Researcher: The target is the CRISPR-associated protein Csx16 from Betaproteobacteria, or possibly one domain of it: MTTYFVSRHTGAIEWIKQQPQWQIDEFTQHLDVTRIQAGDMVLGTLPLHLAAEVCSRGAKFYFGAVLD

The starting binder is an antibody Fv: VH: EVHLLESGGNLVQPGGSLRLSCAASGFNLSNYIMSWVRQAPGKGLEWVSGVQEVFGEIDYADAVKGRFTITRDNSKNTLYLQMNSLRAEDTAIYYCAKQDLFPPPNVDYSWGQGTLVTVSS VL: DIQMTQSPSSLSASVGDRVTITCQASQDIVFNLAWYQQKPGKAPELRIYDASNLGTGVPSRFSGSGSGTDFTFTISSLQPEDIATYYCQQYVLLRWTFGPGTKVDIK

Folding the sequences together gives this model.
């Protein structure tokens, strides 16, 4: 299980690093959805069609903001 | 214990102004999505405005854009709604609502009791 | 804006009946949908979040399902205390939208 944080917003990246309930394995500005495996978790900002594709691959997506 | 307390609802004339407050306790409001949601008498729920500080986002319903301003005072842990150029259709109970930005193990979507705004001559 | 619709606008059922309410979004909202219960004179209370997850302390007779644009809320065995108006809500973006509500009564 890999937890991704997808954002280019530096304040949000700094905020999530200070949240003890989240352990982020990979920070990226652009998610390569082909890397997503079942059981993975994605937090942050994606276009809706990519968020849907993340979920179709058996991962969870949690939307944090409007699309960049 | 999470608690939201709205205040500042009153009777005002059309064209008037009013400022609503939502005092938050038990959590730091800057870590959450905070919204104002209103409900006219006998009607459904209507989102008015929301803010989240983590990504720095603020937005407004089209019906209130240019007339209402959402702000916060982090030192008082309080959310505000400044309402200008009030109209009869703004008559409603105004709720302050809290939503997690990302779900923790114990999800807590809390609402206050609401404050009544009446706009009439 | 993402528009939300609900069906039916109202219903009456007997205690113990299975009740189903549907909600449709005008755009794909993936699973970012909540269901609220509102009793007269009170603030809305969360029943379901992320389309299918029970809120804290919510009885197991409540359930939700669906993804994308079509969502279902079910009360498996209606109880007298379930008389309320039920709203769906999307929260894909900061700009929330609510369904128009479904009034549930006991006949």
């Amino acid at each position: 299980m890999t937890t991704y944080f997808v954002s280019r917003h530096t304040g949000a990246i700094e905020w999530i690093k200070q949240q003890p309930q989240w352990q982020i394995d990979e920070f990226t500005q652009h998610l390569d959805v082909t890397r997503i495996q079942a059981g993975d978790m994605v937090l942050g900002t994606l276009p809706l069609h990519l968020a849907a594709e993340v979920c179709s691959r058996g991962a969870k997506f949690y939307f944090g903001a409007v699309l960049d | 214990e999470v608690h939201l307390l709205e205040s500042g609802g009153n009777l005002v004339q059309p064209g008037g102004s009013l400022r609503l407050s939502c005092a938050a306790s038990g959590f730091n409001l800057s870590n959450y999505i905070m919204s104002w949601v209103r409900q006219a008498p006998g009607k459904g729920l209507e989102w008015v405005s929301g803010v989240q500080e983590v990504f720095g986002e603020i937005d407004y319903a089209d019906a209130v854009k240019g007339r209402f301003t959402i702000t916060r005072d982090n030192s008082k842990n309080t959310l505000y709604l400044q309402m200008n150029s009030l109209r009869a259709e703004d008559t409603a109970i105004y709720y302050c609502a809290k939503q997690d930005l990302f779900p923790p193990p114990n999800v807590d979507y809390s609402w206050g009791q609401g404050t009544l705004v009446t706009v009439s001559s | 804006d993402i528009q939300m619709t609900q069906s039916p606008s109202s219903l009456s059922a007997s205690v113990g009946d299975r009740v189903t309410i549907t909600c449709q979004a005008s755009q794909d909202i993936v699973f970012n949908l909540a269901w609220y219960q509102q009793k007269p004179g009170k603030a809305p209370e969360l029943r379901i979040y992320d389309a299918s997850n029970l809120g804290t302390g919510v009885p197991s007779r409540f359930s939700g399902s669906g993804s994308g644009t079509d969502f279902t809320f079910t009360i498996s065995s209606l109880q007298p205390e379930d008389i309320a108006t039920y709203y769906c809500q999307q929260y894909v973006l900061l700009r929330w939208t609510f369904g128009p509500g479904t009034k549930v009564d006991i006949k």

How does it sit?

Modeller: All structures and binding effects here are computed, not measured, and may be mistaken. Numbering is sequential along each chain; H: and L: mark the heavy and light chains, and target residues have no prefix.

H:F102 in CDR-H3 lies among F5, W15, I16, W22, L43, Y62 and G64. H:F55 in CDR-H2 meets H9, A12, G64 and A65, and its backbone hydrogen-bonds to H9. CDR-L1 rests against A52, C55 and F61.

Researcher: What happens with H:V54->F, H:F55->L and H:L101->F?

Modeller: Alongside H:F55, H:V54 touches A12 and W15, and H:L101 touches W15 and G64. Predicted affinity falls. The variant cannot be placed reliably, so the cause is unclear.

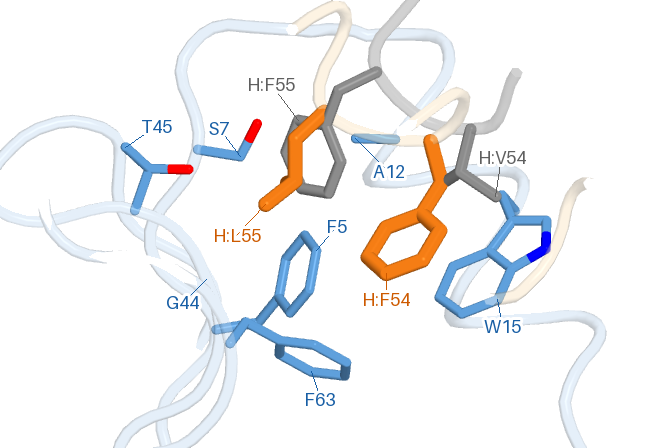
H:F55->L and H:V54->F near A12, W15 and F63, with old side chains gray, new ones orange and target residues blue. Only one of the repeated predictions is pictured each time, with dashes for its possible hydrogen bonds; the discussion ignores those that don't recur across predictions.

Researcher: And H:F55->Y, H:P103->V, L:L93->Q and L:L94->P?

Modeller: H:F55 sits by H9, H:P103 against Y62 and L:L93 against V66; L:L94 has no lasting contact. This is predicted to impair binding severely. No dependable pose emerges, though moving prolines in and out could reshape both CDR3 loops.

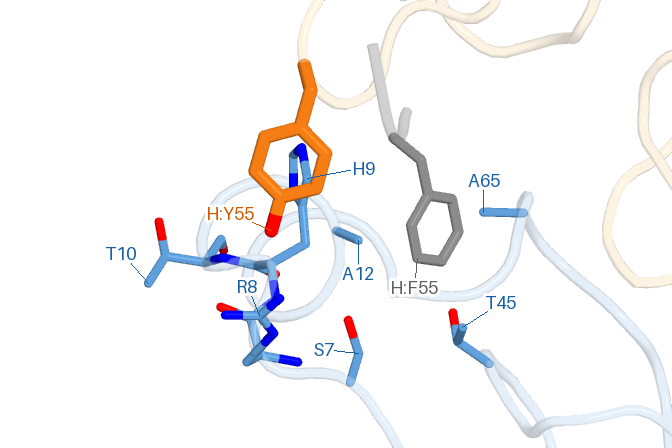
H:F55->Y near H9, A12 and T45, with the variant overlaid on the parent's pose.

Researcher: What about H:F55->R with L:F31->L?

Modeller: The heavy-chain ring meets A12 and A65, the light-chain ring C55 and F61. Predicted affinity decreases sharply. The placement is uncertain, but a charge may be costly in this fairly nonpolar spot.

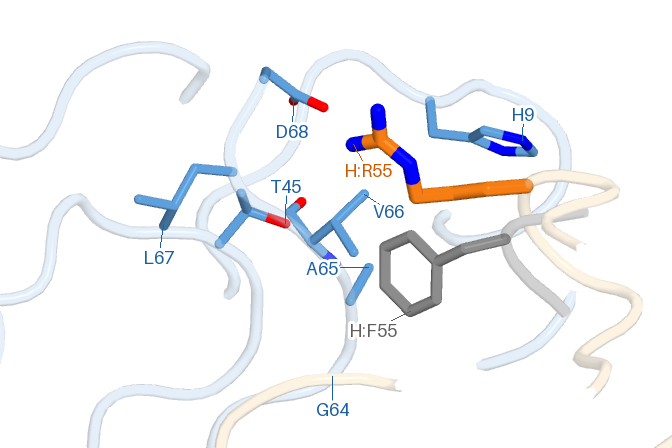
H:F55->R near H9, A65 and D68, with the variant overlaid on the parent's pose.

Researcher: How do H:F55->I, H:F102->K and L:D28->L fare?

Modeller: These replace the rings facing A12 and W15, plus an aspartate that grazes L48 and A52. The set is computed to be highly unfavorable. There is no trustworthy pose, although burying lysine in a hydrophobic pocket is a plausible penalty.

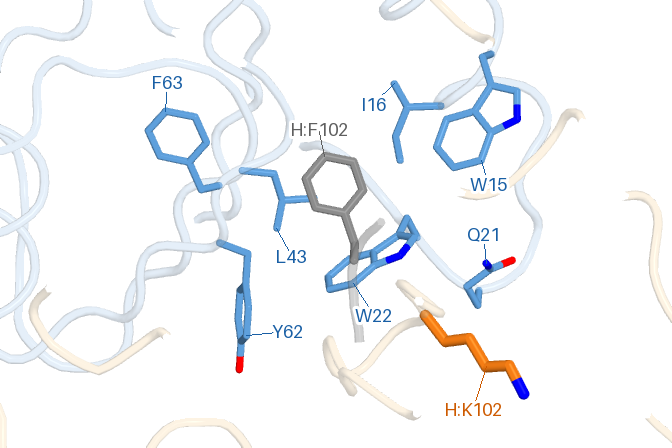
H:F102->K near W15, W22 and L43, with the variant overlaid on the parent's pose.

Researcher: And H:F102->P with L:F31->L?

Modeller: H:F102 fills that pocket, while L:F31 leans on C55 and F61. The pair is expected to reduce affinity. The binding mode is unresolved; proline probably cannot fill the ring's space.

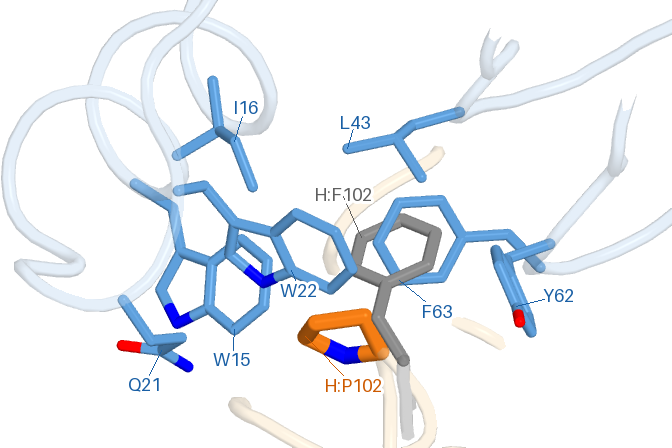
H:F102->P beside W15, I16, W22 and Y62.

Researcher: What do L:D28->Y and L:V30->T do?

Modeller: In CDR-L1, L:D28 skims L48 and A52, and L:V30 contacts A52 and C55. Predicted affinity rises, and this variant becomes the parent. L:Y28 rests on A52, and L:T30 on A51 and C55. Elsewhere, L:V92 gains a backbone-to-backbone hydrogen bond with A65, L:L93 reaches A65, and H:F55 trades G64 for F63. A better fit against the helix may let the whole Fv settle, but neither edit can be credited alone.

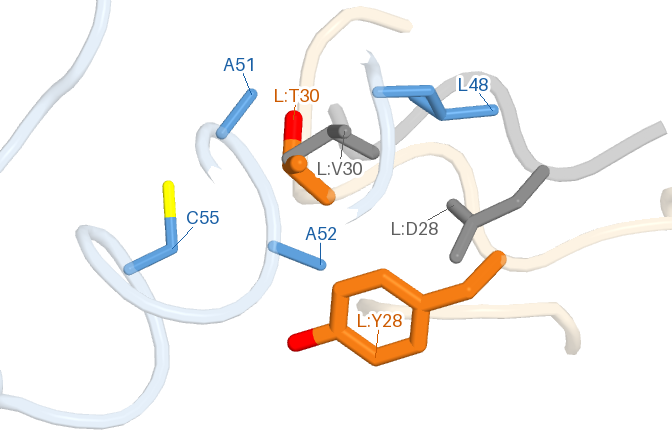
L:V30->T and L:D28->Y beside L48, A51, A52 and C55.

Researcher: From there, what about H:N31->M, H:F55->M and H:P103->Y?

Modeller: H:N31 in CDR-H1 hydrogen-bonds to W15, H:F55 now lies against F5, A12, G44, T45 and F63, and H:P103 meets Y62. Predicted affinity falls steeply. Without a reliable pose, the contacts offer no explanation.

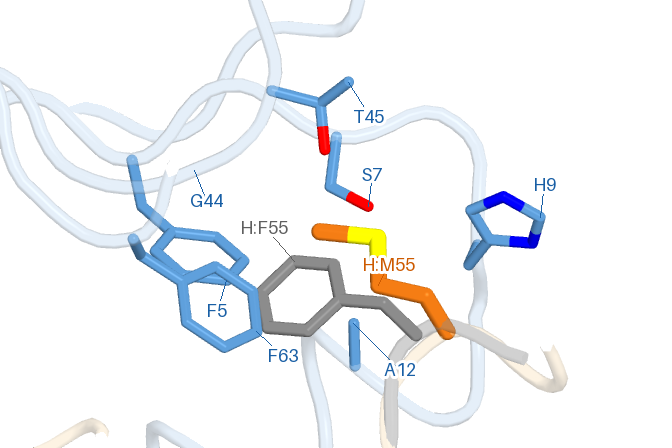
H:F55->M among F5, A12, T45 and F63.

Researcher: And H:N31->L, H:L101->M and L:Y28->M?

Modeller: H:N31 bonds to W15, H:L101 touches W15 and F63, and L:Y28 touches A52. The variant is expected to reduce affinity greatly. Each new residue keeps the same neighbors, and the lost hydrogen bond to W15 hardly explains so large an effect.

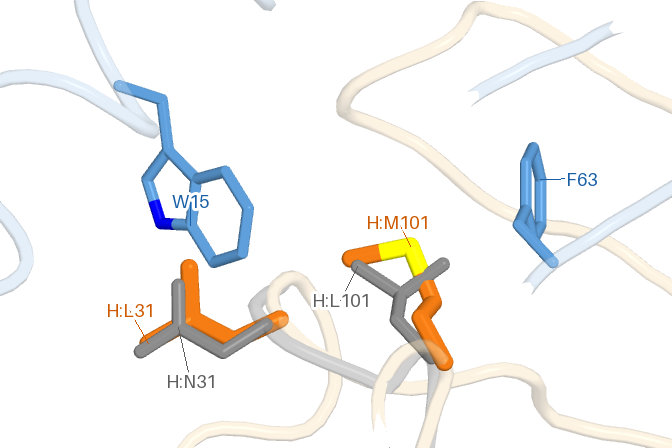
H:L101->M and H:N31->L beside W15 and F63.

Researcher: What comes of H:E57->G with L:F31->V?

Modeller: H:E57 brushes F63, and L:F31 now spans C55, K60 and Y62. The pair is computed to be unfavorable. Neither replacement holds a contact, probably because both are too short.

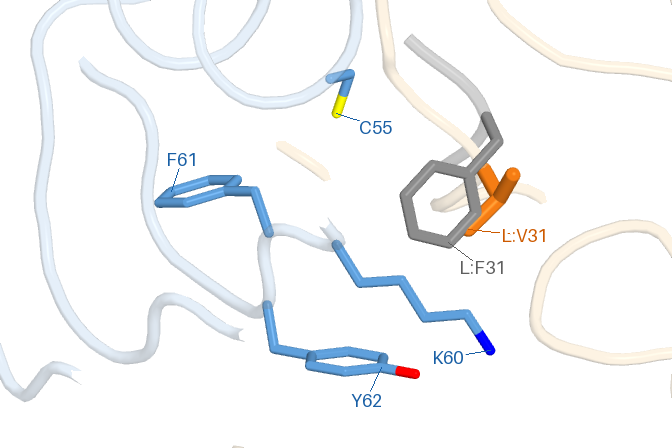
L:F31->V near C55, K60, F61 and Y62.

Researcher: How about H:V107->A, L:Y28->V and L:F31->Q?

Modeller: H:V107 has no regular partner, L:Y28 meets A52, and L:F31 covers C55, K60 and Y62. This is predicted to improve binding, so all three carry forward. H:A107 stays off the target, and L:V28 only grazes L48 and A52. L:Q31 lies along K60, both it and L:N32 hydrogen-bond to the F61 backbone, and L:T30 reaches F61. Amides likely suit the exposed backbone of this strand, though the edits are not separated.

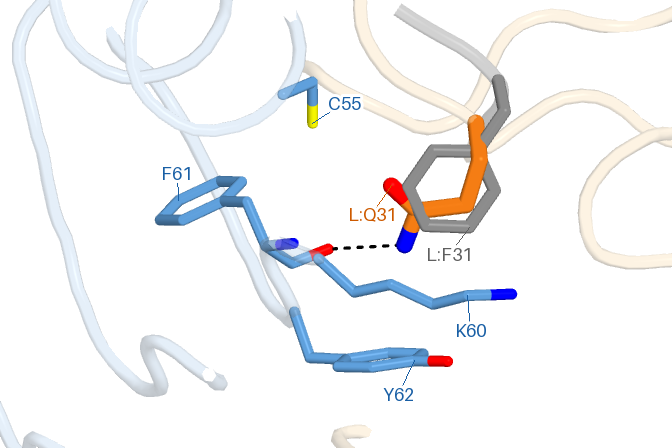
L:F31->Q near C55, K60, F61 and Y62.

Researcher: What about H:F102->Y, L:Q31->W, L:N32->F and L:L93->N?

Modeller: H:F102 occupies its pocket, the two amides bond to F61, and L:L93 covers A65, V66 and L67. Predicted affinity decreases greatly. The pose is unsettled; losing the amides and adding polarity at hydrophobic sites could both contribute.

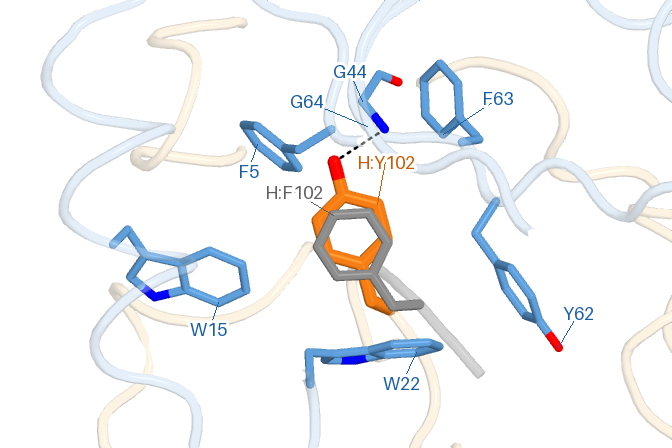
H:F102->Y among F5, W15, W22 and Y62.

Researcher: And H:N31->R, H:F102->M, H:P103->M and L:T30->G?

Modeller: H:N31 bonds to W15, H:F102 fills the pocket, H:P103 meets Y62, and L:T30 touches A51, C55 and F61. The combination is computed to be strongly unfavorable. H:R31 bonds to Q19, and H:M102 sits by Q19 and Q21, while H:M103 keeps Y62. L:G30 scarcely reaches C55, and L:Q31 loses K60 and F61. The vacated pocket and loosened CDR-L1 are likely causes.

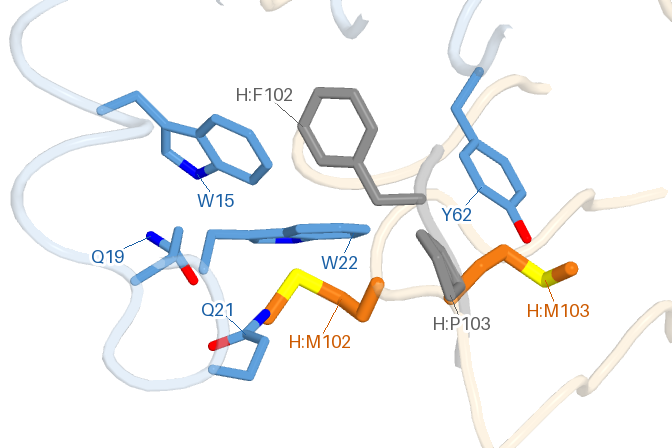
H:F102->M and H:P103->M near Q19, Q21 and Y62, with the parent overlaid on the new pose.

Researcher: What happens with H:N31->G, H:Q52->V, H:P104->S and L:N32->Q?

Modeller: H:N31 bonds to W15, H:Q52 touches F63, H:P104 has no stable contact, and L:N32 bonds to the F61 backbone. The set is expected to enhance affinity and gives the new parent. L:Q32 lies against F61 and hydrogen-bonds to the F63 backbone, while H:F55 regains its backbone bond to H9. H:V52 keeps F63, and H:S104 stays free. H:G31 only brushes W15, so that hydrogen bond seems dispensable. Glutamine's extra reach may help, though no edit is isolated.

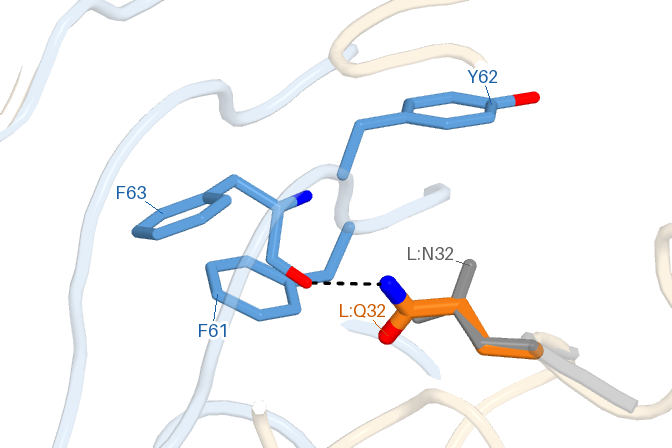
L:N32->Q beside F61, Y62 and F63.

Researcher: How do H:G56->Y, L:Q32->I and L:V92->S fare?

Modeller: H:G56 grazes H9, L:Q32 bonds to F63, and L:V92 touches L48 while pairing with the A65 backbone. Predicted affinity falls sharply. H:Y56 meets H9, but H:V54 loses A12. L:I32 contacts F61 and Y62 without the hydrogen bond, and L:S92 keeps A65 but loses L48. The new packing apparently cannot offset these losses.

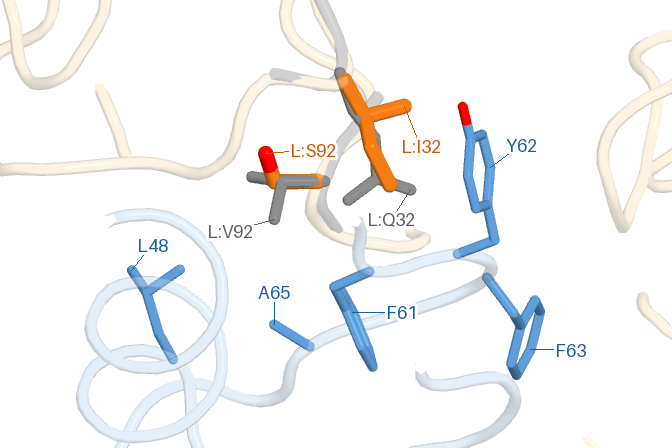
L:V92->S and L:Q32->I near L48, F61, F63 and A65.

Researcher: And H:F55->L with L:Y91->F?

Modeller: H:F55 nestles among F5, A12, G44, T45 and F63, while L:Y91 just skims F63. The pair is predicted to impair binding heavily. L:F91 sits much as before, but H:L55 retains only F63, and H:V54 loses A12. That suggests leucine underfills the site, although the missing tyrosine hydroxyl could also matter.

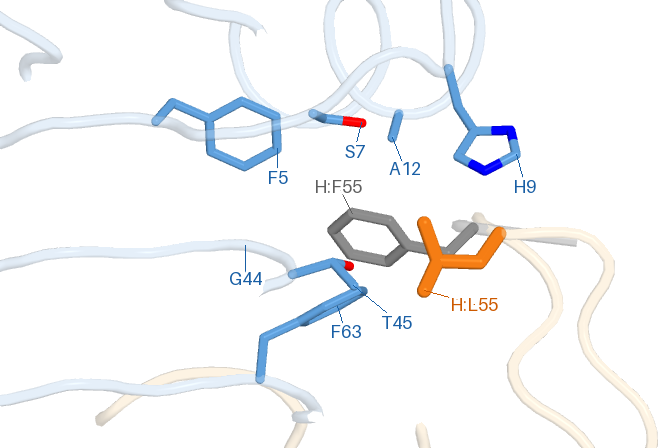
H:F55->L among F5, A12, G44, T45 and F63.

Researcher: What about H:V52->Y and H:G56->T?

Modeller: H:V52 rests on F63, and H:G56 lightly touches H9. Predicted affinity decreases by a wide margin. H:Y52 keeps F63, H:T56 hydrogen-bonds to H9, and H:P103 gains M41, but H:F102 loses I16 and Y62. Extra bulk in CDR-H2 may unseat that ring.

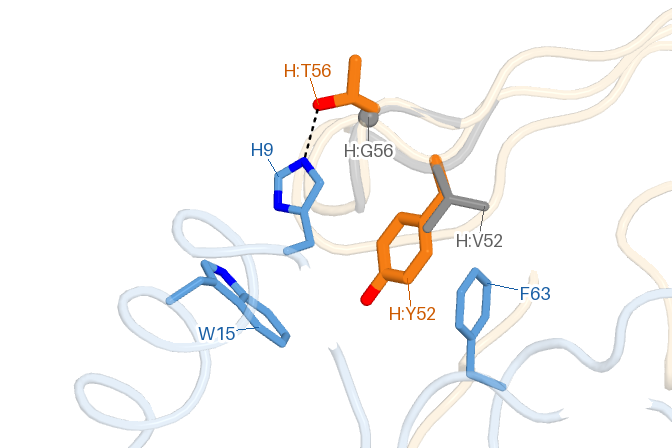
H:V52->Y and H:G56->T near H9, W15 and F63.

Researcher: And L:Q31->N with L:Q32->K?

Modeller: The glutamines bond to the backbones of F61 and F63, respectively. These edits are expected to reduce affinity. L:N31 loses steady contact, L:K32 bonds to F61 instead of F63, L:T30 leaves F61, and L:D50 loses its hydrogen bond to Y62. Both length and amide chemistry seem to matter along this strand.

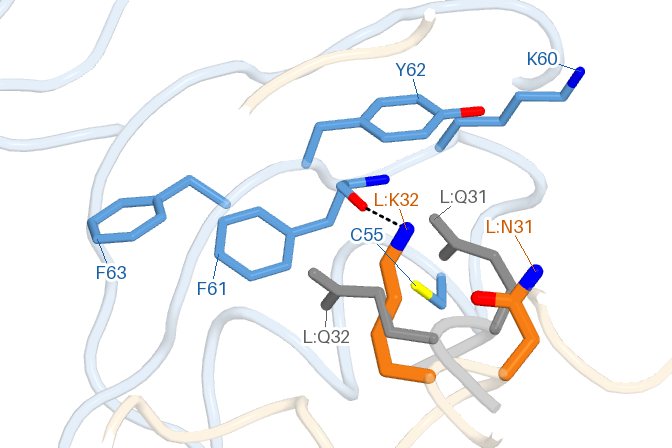
L:Q32->K and L:Q31->N beside K60, F61, Y62 and F63.

Researcher: Which design comes out best overall?

Modeller: The current parent, whose predicted affinity is far above the start's and whose interface is modelled with confidence. It carries H:N31->G, H:Q52->V, H:P104->S, H:V107->A, L:D28->V, L:V30->T, L:F31->Q and L:N32->Q.

Its sequence is: VH: EVHLLESGGNLVQPGGSLRLSCAASGFNLSGYIMSWVRQAPGKGLEWVSGVVEVFGEIDYADAVKGRFTITRDNSKNTLYLQMNSLRAEDTAIYYCAKQDLFPSPNADYSWGQGTLVTVSS VL: DIQMTQSPSSLSASVGDRVTITCQASQVITQQLAWYQQKPGKAPELRIYDASNLGTGVPSRFSGSGSGTDFTFTISSLQPEDIATYYCQQYVLLRWTFGPGTKVDIK

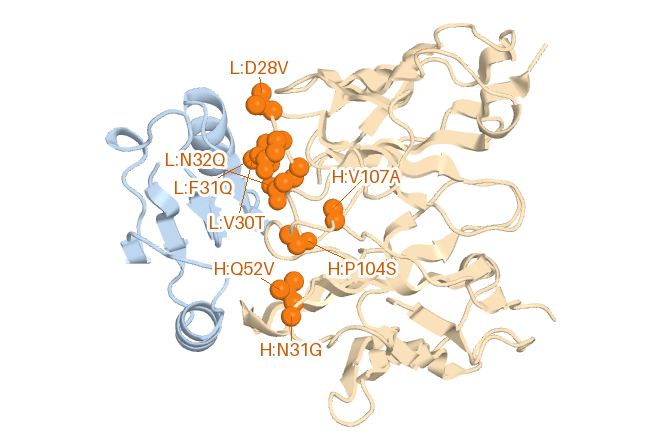
The final complex, with the target pale blue, the binder pale orange and side chains that differ from the start as orange spheres.

Researcher: What does this target want from a binder?

Modeller: Since the edits come in groups, individual preferences are inferences. The predictions favor phenylalanine at H:102, in the pocket lined by W15, I16, W22 and L43, and at H:55, between A12, T45 and F63. Compact nonpolar residues surround them: H:V52, H:V54, H:L101 and H:P103.

On the light chain, they favor glutamines at L:31 and L:32 to hydrogen-bond with the strand backbone at F61 and F63, threonine at L:30 against the helix, and hydrophobic L:V92 and L:L93 by L48 and A65 to L67. They disfavor replacing either phenylalanine, even conservatively, crowding H:52 and H:56, or swapping the glutamines for shorter, charged or nonpolar side chains.